Reading a nanobody interface with nucleoside 2-deoxyribosyltransferase

The target is a nucleoside 2-deoxyribosyltransferase from the Parcubacteria group, possibly one domain of the full protein. The site consists of helical surfaces and neighboring loops, where acidic side chains mix with threonines and aromatic rings.

Target sequence: MTYDYFVASRFRNKDFILPFVKQLREKGKTVYCFLETEPSQQYVGGLDADAEESMKQFEAITDYRNDPRVREIFETDMTALHASDTLVLLLPAGRSSHVEAGVAYGLDKKLVLVGEQKETESLYLIFNEVYNTADEFFNSI

Starting nanobody: QVQLVESGGALVQPGGSLRLSCAASGFTSKILLDRWYRQAPGKEREWVAGMNLIFGSISYEDSVKGRFTISRDDARNTVYLQMNSLKPEDTAVYYCNVLAERFYWGQGTQVTVSS

Structure prediction before any mutation:
């Protein structure tokens, strides 16, 4: 597999995501992160953008099924997921990352949940491993 | 060391043809996506064509469909963009972009379509 880890979360969680990805790489792991991709940086405003404003602009795209920007993000994310060994869902996470976790489960990928689960969700049984904190996860690998 | 080198950009008259090449070298990870982008002066860089090596699919931006063809020589790790029926609107710097363990960009090659 090209990536040891596919990191799934939401754009608004970037202050947690970026240190997590950095720590994975410091341990010698290959990591796909949606915040670092060219389509995300071009269309959602990238790592330096105001996350809330950037997401509002992206969410306002109405004809998304015919928008090449949306298609590029989708294709990049799905291709990387197929080329990944393990999906890590970092809570809090959004709709898109939960869909990615479902796809990963259907592809027989290993799934890891990191973060506090505040409400019971039956579909979270797709996760092979669950950690309350990033530190607990990193101690296991 | 990883390198992407575009070539083939030139000045051509409207209706003419060019073939761009993007030679990849030094990759130790599998290439997953090959893409061509272009950027005209004062405009944002835009996606033109893509080849997905995982799903085996090829796609094009609407304004180039039927005129441009992306292809690949796997043995040489080289991707091509055959550009036919060129229009002044196709004038831009063309960049190849590759997804492997991370994104890589070439330096760009200038295509100018002018009478």
């Amino acid at each position: 597999m090209t990536y040891d880890y596919f990191v799934a979360s939401r754009f608004r969680n970037k202050d947690f995501i970026l240190p997590f990805v950095k720590q994975l790489r410091e341990k010698g792991k290959t990591v796909y992160c949606f915040l670092e991709t060219e389509p995300s940086q071009q269309y959602v405003g990238g790592l330096d953008a105001d996350a809330e404003e950037s997401m509002k602009q992206f969410e306002a795209i109405t004809d998304y099924r015919n928008d090449p920007r949306v298609r590029e993000i989708f294709e990049t994310d799905m291709t990387a997921l197929h080329a990944s060994d393990t999906l890590v869902l970092l809570l809090p996470a959004g709709r898109s990352s939960h869909v990615e976790a479902g796809v990963a489960y259907g592809l027989d990928k290993k799934l890891v949940l990191v973060g506090e689960q505040k409400e019971t969700e039956s579909l979270y049984l797709i996760f092979n491993e669950v950690y309350n904190t990033a530190d607990e996860f990193f101690n296991s690998i | 060391q990883v390198q992407l080198v575009e070539s083939g950009g030139a000045l051509v008259q409207p209706g003419g043809s060019l073939r761009l090449s993007c030679a990849a070298s030094g990759f130790t990870s599998k290439i997953l996506l090959d893409r061509w982008y272009r950027q005209a002066p004062g405009k944002e860089r835009e996606w033109v064509a893509g080849m997905n090596l995982i799903f085996g699919s090829i796609s094009y931006e609407d304004s180039v469909k039927g005129r441009f063809t992306i292809s690949r020589d796997d043995a040489r790790n080289t991707v091509y963009l055959q550009m036919n029926s060129l229009k002044p609107e196709d004038t831009a710097v063309y960049y190849c972009n590759v997804l492997a363990e991370r994104f890589y960009w070439g330096q760009g090659t200038q295509v100018t379509v002018s009478s």

Numbering runs sequentially along each chain. All structures and binding effects here are computed estimates that experiments would have to confirm.

At the start, the binder's CDR1 and CDR2 loops lie against the target helix bearing E75, T76, T79 and H82, while CDR3 reaches target Y3, T37 and P39. Each variant is compared with the reference, the best design up to that point, initially this one.

Problem. What follows from L33→I/A100→S/R102→Y/F103→E, in CDR1 and CDR3?

Solution. The calculation favors this variant, which becomes the reference. Binder I33 trades target E75 for T76 while keeping T79, S100 preserves the backbone hydrogen bond to target Y3, and Y102 grazes target R25. Binder E103 gives up the phenylalanine's contacts with target P39 and T76 but hydrogen-bonds to the E38 backbone, despite their like charges. Binder R35 moves its salt bridge from target E75 to E72. No single mutation can be credited.

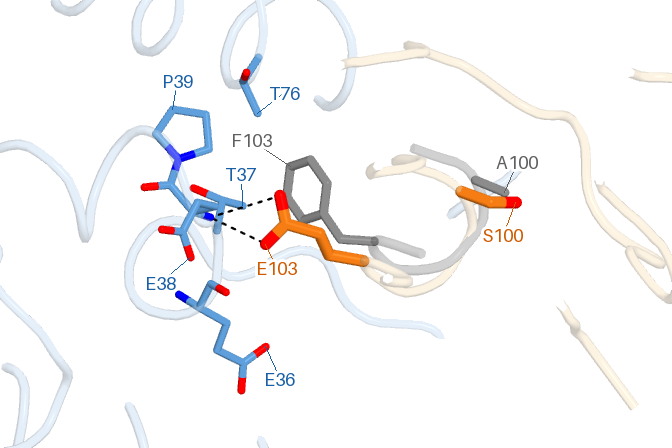
F103→E and A100→S near target T37, E38 and P39, with old side chains gray, new ones orange and target residues blue. Dashes in these pictures mark polar contacts in a single prediction; the discussion ignores those that don't recur across predictions.

Problem. How does I54→Y/E103→K fare, with a ring in CDR2 and a reversed charge in CDR3?

Solution. It is disfavored, and the reference stays. Binder Y54 extends from target T79 to H82 and A83 and hydrogen-bonds to the H82 backbone. But K103 holds no steady contact, where glutamate lay against target T37 and E38. That loss may outweigh the gain: opposite charges nearby do not guarantee a salt bridge.

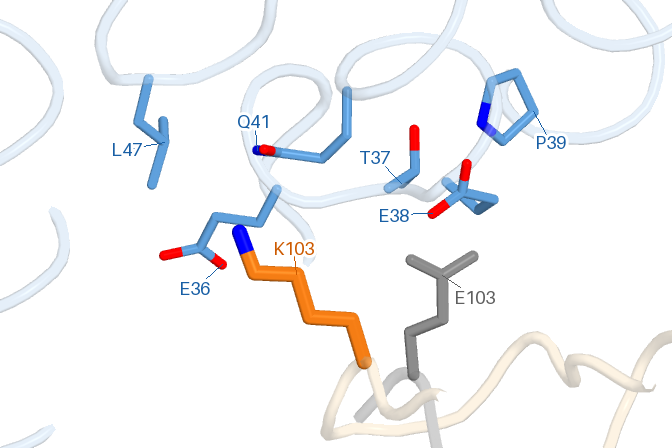
E103→K beside target T37, E38 and P39.

Problem. What about I33→L/N52→Y, both facing the helix?

Solution. The calculation disfavors the pair. Binder L33 touches target T76 and T79 just as isoleucine does. In CDR2, Y52 rests against target E75 but lacks the asparagine's hydrogen bond to T79. Losing a small amide matched to a threonine hydroxyl is a plausible cost.

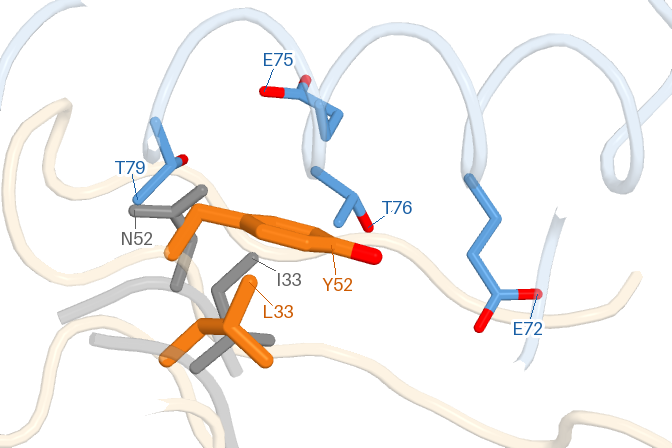
I33→L and N52→Y near target E75, T76 and T79.

Problem. What does N52→S/F55→Y/N97→Y/L99→R do across CDR2 and CDR3?

Solution. It is strongly disfavored, and no reliable complex is predicted. In the reference, binder N52 bonds to target T79 and F55 covers M78, T79 and H82, while N97 and L99 only brush the target. Disturbing the CDR2 patch may matter, but there are no new contacts to inspect.

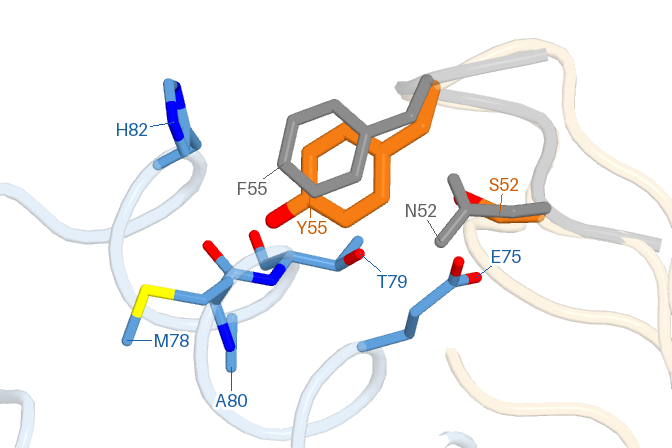
F55→Y and N52→S, overlaid on the reference pose, near target M78, T79 and H82.

Problem. How does I54→V/E103→L compare?

Solution. This variant is favored and becomes the reference. Binder V54, though smaller, touches target H82 as well as T79. Binder L103 stays against target T37 and E38, giving up the backbone hydrogen bond but also the like-charge pairing. A neutral side chain probably suits this acidic spot, although valine may share the credit. Binder R35 also regains its salt bridge to target E75, and L99 settles against T76.

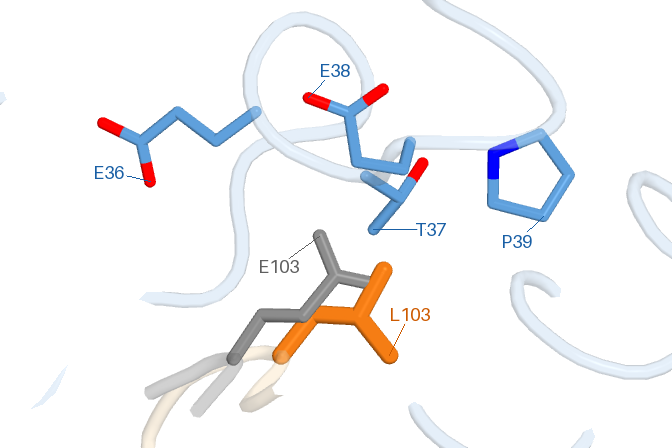
E103→L beside target T37 and E38.

Problem. What is the effect of I33→Y/E101→Q?

Solution. The calculation favors it, and both mutations are carried forward. Binder Y33 exchanges the isoleucine's contact with target T79 for one with E72, to which it also hydrogen-bonds, and keeps E75. Tyrosine seems well matched to glutamates, offering a ring for their carbon chains and a hydroxyl for a carboxylate. Binder Q101 touches target T30 as before, now without a charge. Elsewhere, binder L99 reaches target T79 and framework R45 makes a backbone hydrogen bond with target Q42, while R35 loses its bridge to E75.

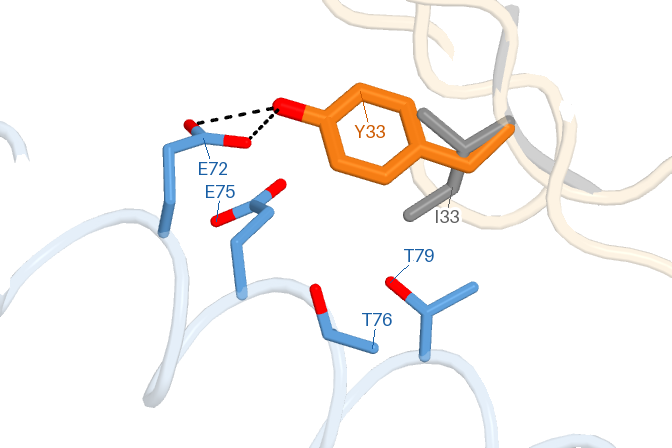
I33→Y among target E72, E75, T76 and T79.

Problem. Where does Y33→M/S100→A/Q101→E/L103→E lead?

Solution. It is heavily disfavored. Binder M33 lies along target E75, T76 and T79 but leaves E72 and its hydrogen bond behind. A100 keeps the backbone bond to target Y3, E101 only skims T30 and its neighbors, and E103 again bonds to the E38 backbone. Binder L99 loses target T76 and T79. Weaker helix contacts and added negative charge could both contribute.

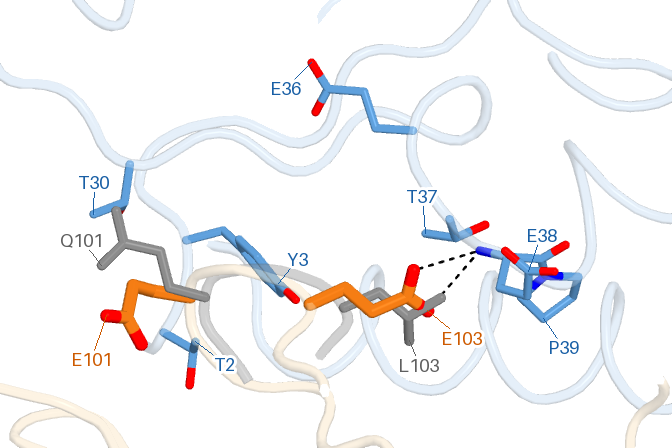
L103→E and Q101→E near target T30, T37 and E38.

Problem. What happens with L99→R/Q101→H in CDR3?

Solution. The calculation strongly disfavors it and cannot place the binder with confidence. Reference L99 sits against target T76 and T79, and Q101 against T30. A long, charged arginine may fit poorly against the threonines' methyl groups, but neither variant containing it tests it alone.

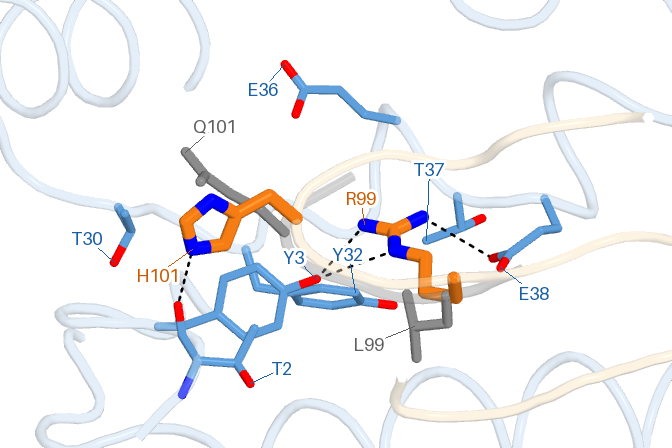
L99→R and Q101→H near target Y3, T30 and Y32.

Problem. How is Y102→W/L103→K received?

Solution. It is disfavored by a wide margin. Binder W102 adds target P39 to the tyrosine's contact with R25, while K103 keeps T37 but loses E38. The binder shifts, and its Y33 parts from target E72 and E75, although framework Y37 picks up E72. A local gain in CDR3 apparently comes at a price in CDR1.

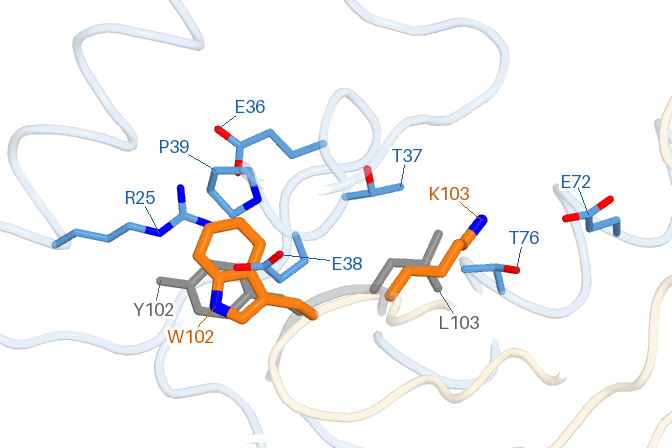
Y102→W and L103→K near target R25, T37, E38 and P39.

Problem. What do we expect from R35→Y/L103→M?

Solution. The pair is strongly disfavored. In CDR1, binder R35 forms a salt bridge with target E72 and a hydrogen bond with T76, whereas Y35 merely grazes E75. M103 retains target T37 but not E38. The binder moves, and Y33 loses its glutamate contacts. Removing a well-paired positive charge is a likely cause, though it is not isolated.

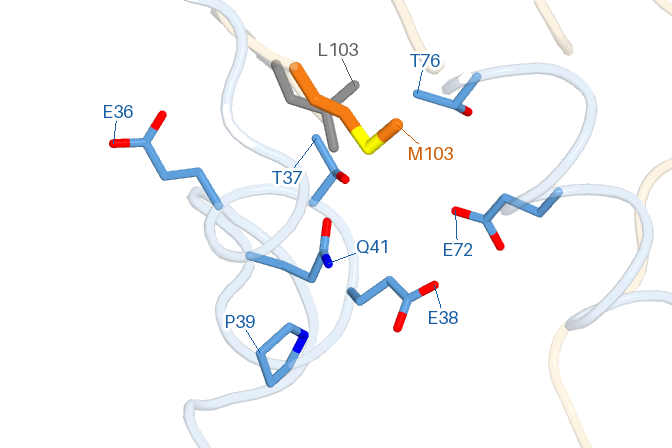
L103→M near target T37 and E38.

Problem. What comes of L99→F/Q101→P?

Solution. The calculation disfavors it sharply. Binder F99 keeps target T76 and trades T79 for Y32 and A80. P101 leaves target T30 for Y3, with a backbone hydrogen bond. Meanwhile binder Y33 abandons target E72 and E75 and bonds to T76. The new contacts seem not to repay that loss.

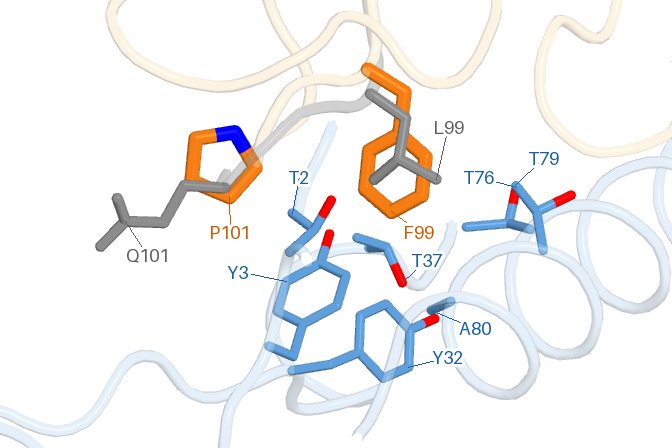
L99→F and Q101→P near target Y3, Y32, T76 and A80.

Problem. How does L32→Q/S57→K/Y102→D/L103→Y fare, spanning all three CDRs?

Solution. It is strongly disfavored, with no dependable binding geometry. Reference L32 nestles against target T2, Y3 and A83, S57 skims E75, Y102 meets R25, and L103 meets T37 and E38. Polar replacements at 32 and 102 may spoil the packing, but the cause remains unresolved.

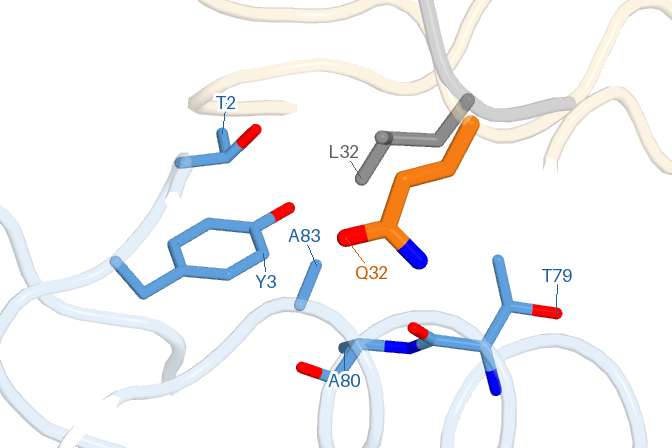
L32→Q, overlaid on the reference pose, near target T2, Y3 and A83.

Problem. What is the verdict on F55→M/L103→P?

Solution. The calculation is heavily against it and finds no convincing complex. Methionine replaces the flat binder ring that covers target M78, T79 and H82. Proline constrains the CDR3 backbone where leucine meets target T37 and E38. Either change could be responsible.

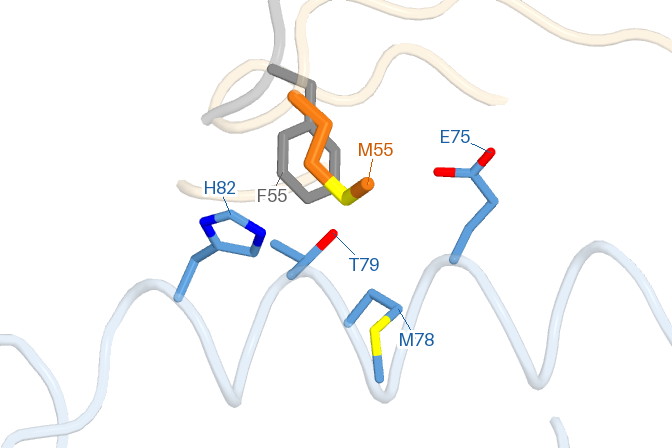
F55→M beside target M78, T79 and H82.

Problem. What does S29→V/N52→I/S57→N/L103→K bring?

Solution. This variant is strongly disfavored, and its placement is uncertain. Reference S29 and S57 only brush target T2 and E75, respectively. More suggestively, an isoleucine side chain cannot make binder N52's hydrogen bonds to target E75 and T79, and lysine at 103 has already failed to engage target E38 in other variants.

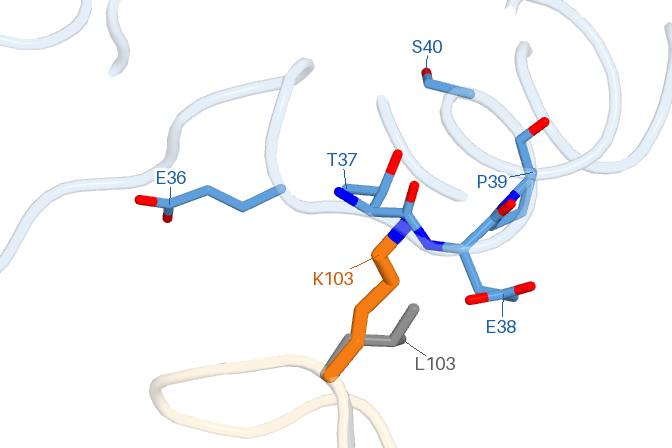
L103→K, overlaid on the reference pose, near target T37 and E38.

Problem. How does L32→I/V54→T/L99→I/Y102→L compare?

Solution. It is disfavored by a large margin, without a trustworthy predicted complex. The mutations look mild, but isoleucine branches closer to the backbone than leucine, which may matter where binder L32 meets target Y3 and L99 meets T76 and T79. Threonine adds polarity beside target H82, and leucine removes the ring beside R25. Their effects cannot be separated.

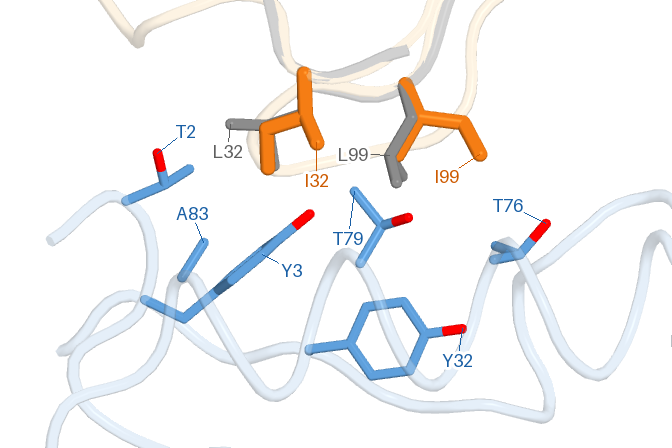
L99→I and L32→I, overlaid on the reference pose, near target Y3, T76, T79 and A83.

Problem. What follows from K30→R/L99→F/Q101→P/L103→E?

Solution. The calculation strongly disfavors it and settles on no credible arrangement. Reference K30 hardly reaches target T2. The variant repeats the disfavored F99 and P101 pair and returns a negative charge to the position facing target E38, so those changes are the likelier suspects.

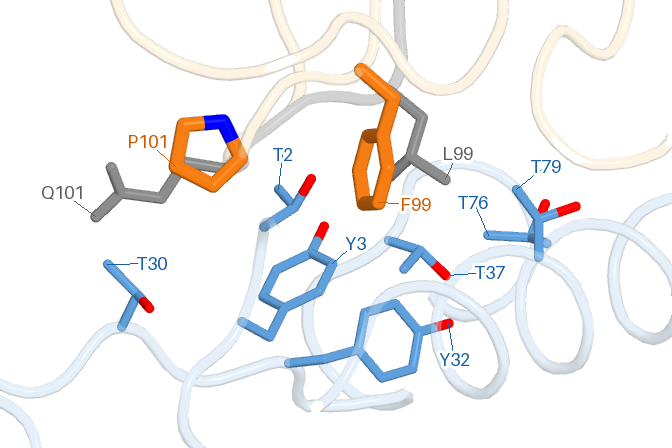
Q101→P and L99→F near target Y3, T30, T76 and T79.

Problem. What happens with S29→T/L32→I/S100→F/Y102→K?

Solution. It is heavily disfavored, and the modelled docking is unreliable. In the reference, binder S29 and L32 adjoin target T2, the S100 backbone bonds to Y3, and Y102 lies against R25. Phenylalanine may crowd that backbone bond, and lysine may repel the target arginine, but both are inferences.

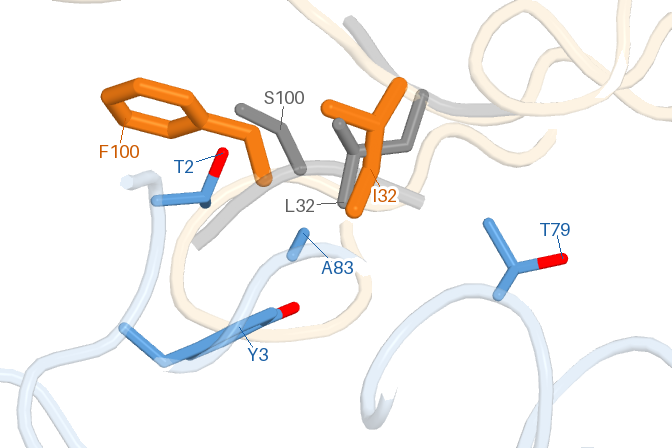
L32→I and S100→F near target T2, Y3 and A83.

The best design overall is the reference established by I33→Y/E101→Q. It differs from the start by L33→Y/I54→V/A100→S/E101→Q/R102→Y/F103→L, is strongly favored over it, and has a confidently predicted interface.

Final nanobody: QVQLVESGGALVQPGGSLRLSCAASGFTSKILYDRWYRQAPGKEREWVAGMNLVFGSISYEDSVKGRFTISRDDARNTVYLQMNSLKPEDTAVYYCNVLSQYLYWGQGTQVTVSS

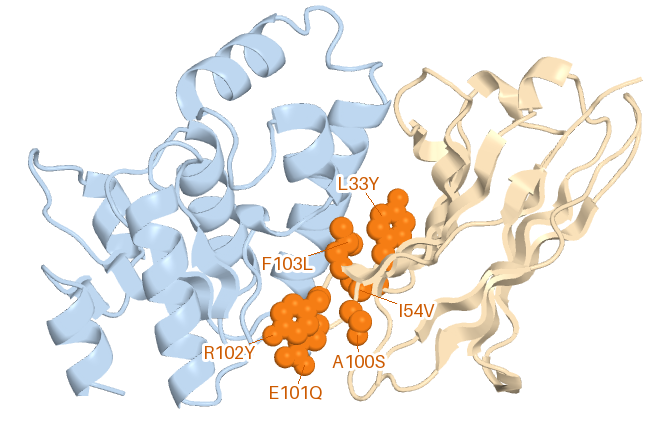
The final complex, with the target pale blue, the binder pale orange and side chains that differ from the start as orange spheres.

What does this target want? Along its helix, the predictions favor binder Y33 and R35 engaging target E72, a small amide at 52 bonding to E75 and T79, and valine at 54 with phenylalanine at 55 against T79 and H82. They favor leucines at binder 32, 99 and 103, facing target Y3, T76 and T37 respectively. In CDR3 they also favor a small residue at 100, whose backbone bonds to target Y3, glutamine at 101 beside T30, and tyrosine at 102 beside R25. Framework R45, W47 and W105 add contacts with target Q42, E72 and E38.

The predictions count against replacing binder R35, N52 or F55, against arginine or phenylalanine at 99, lysine or a return to glutamate at 103, and changes that pull Y33 away from target E72. Because every variant combines mutations, these preferences describe side chains in combination, and none is established alone.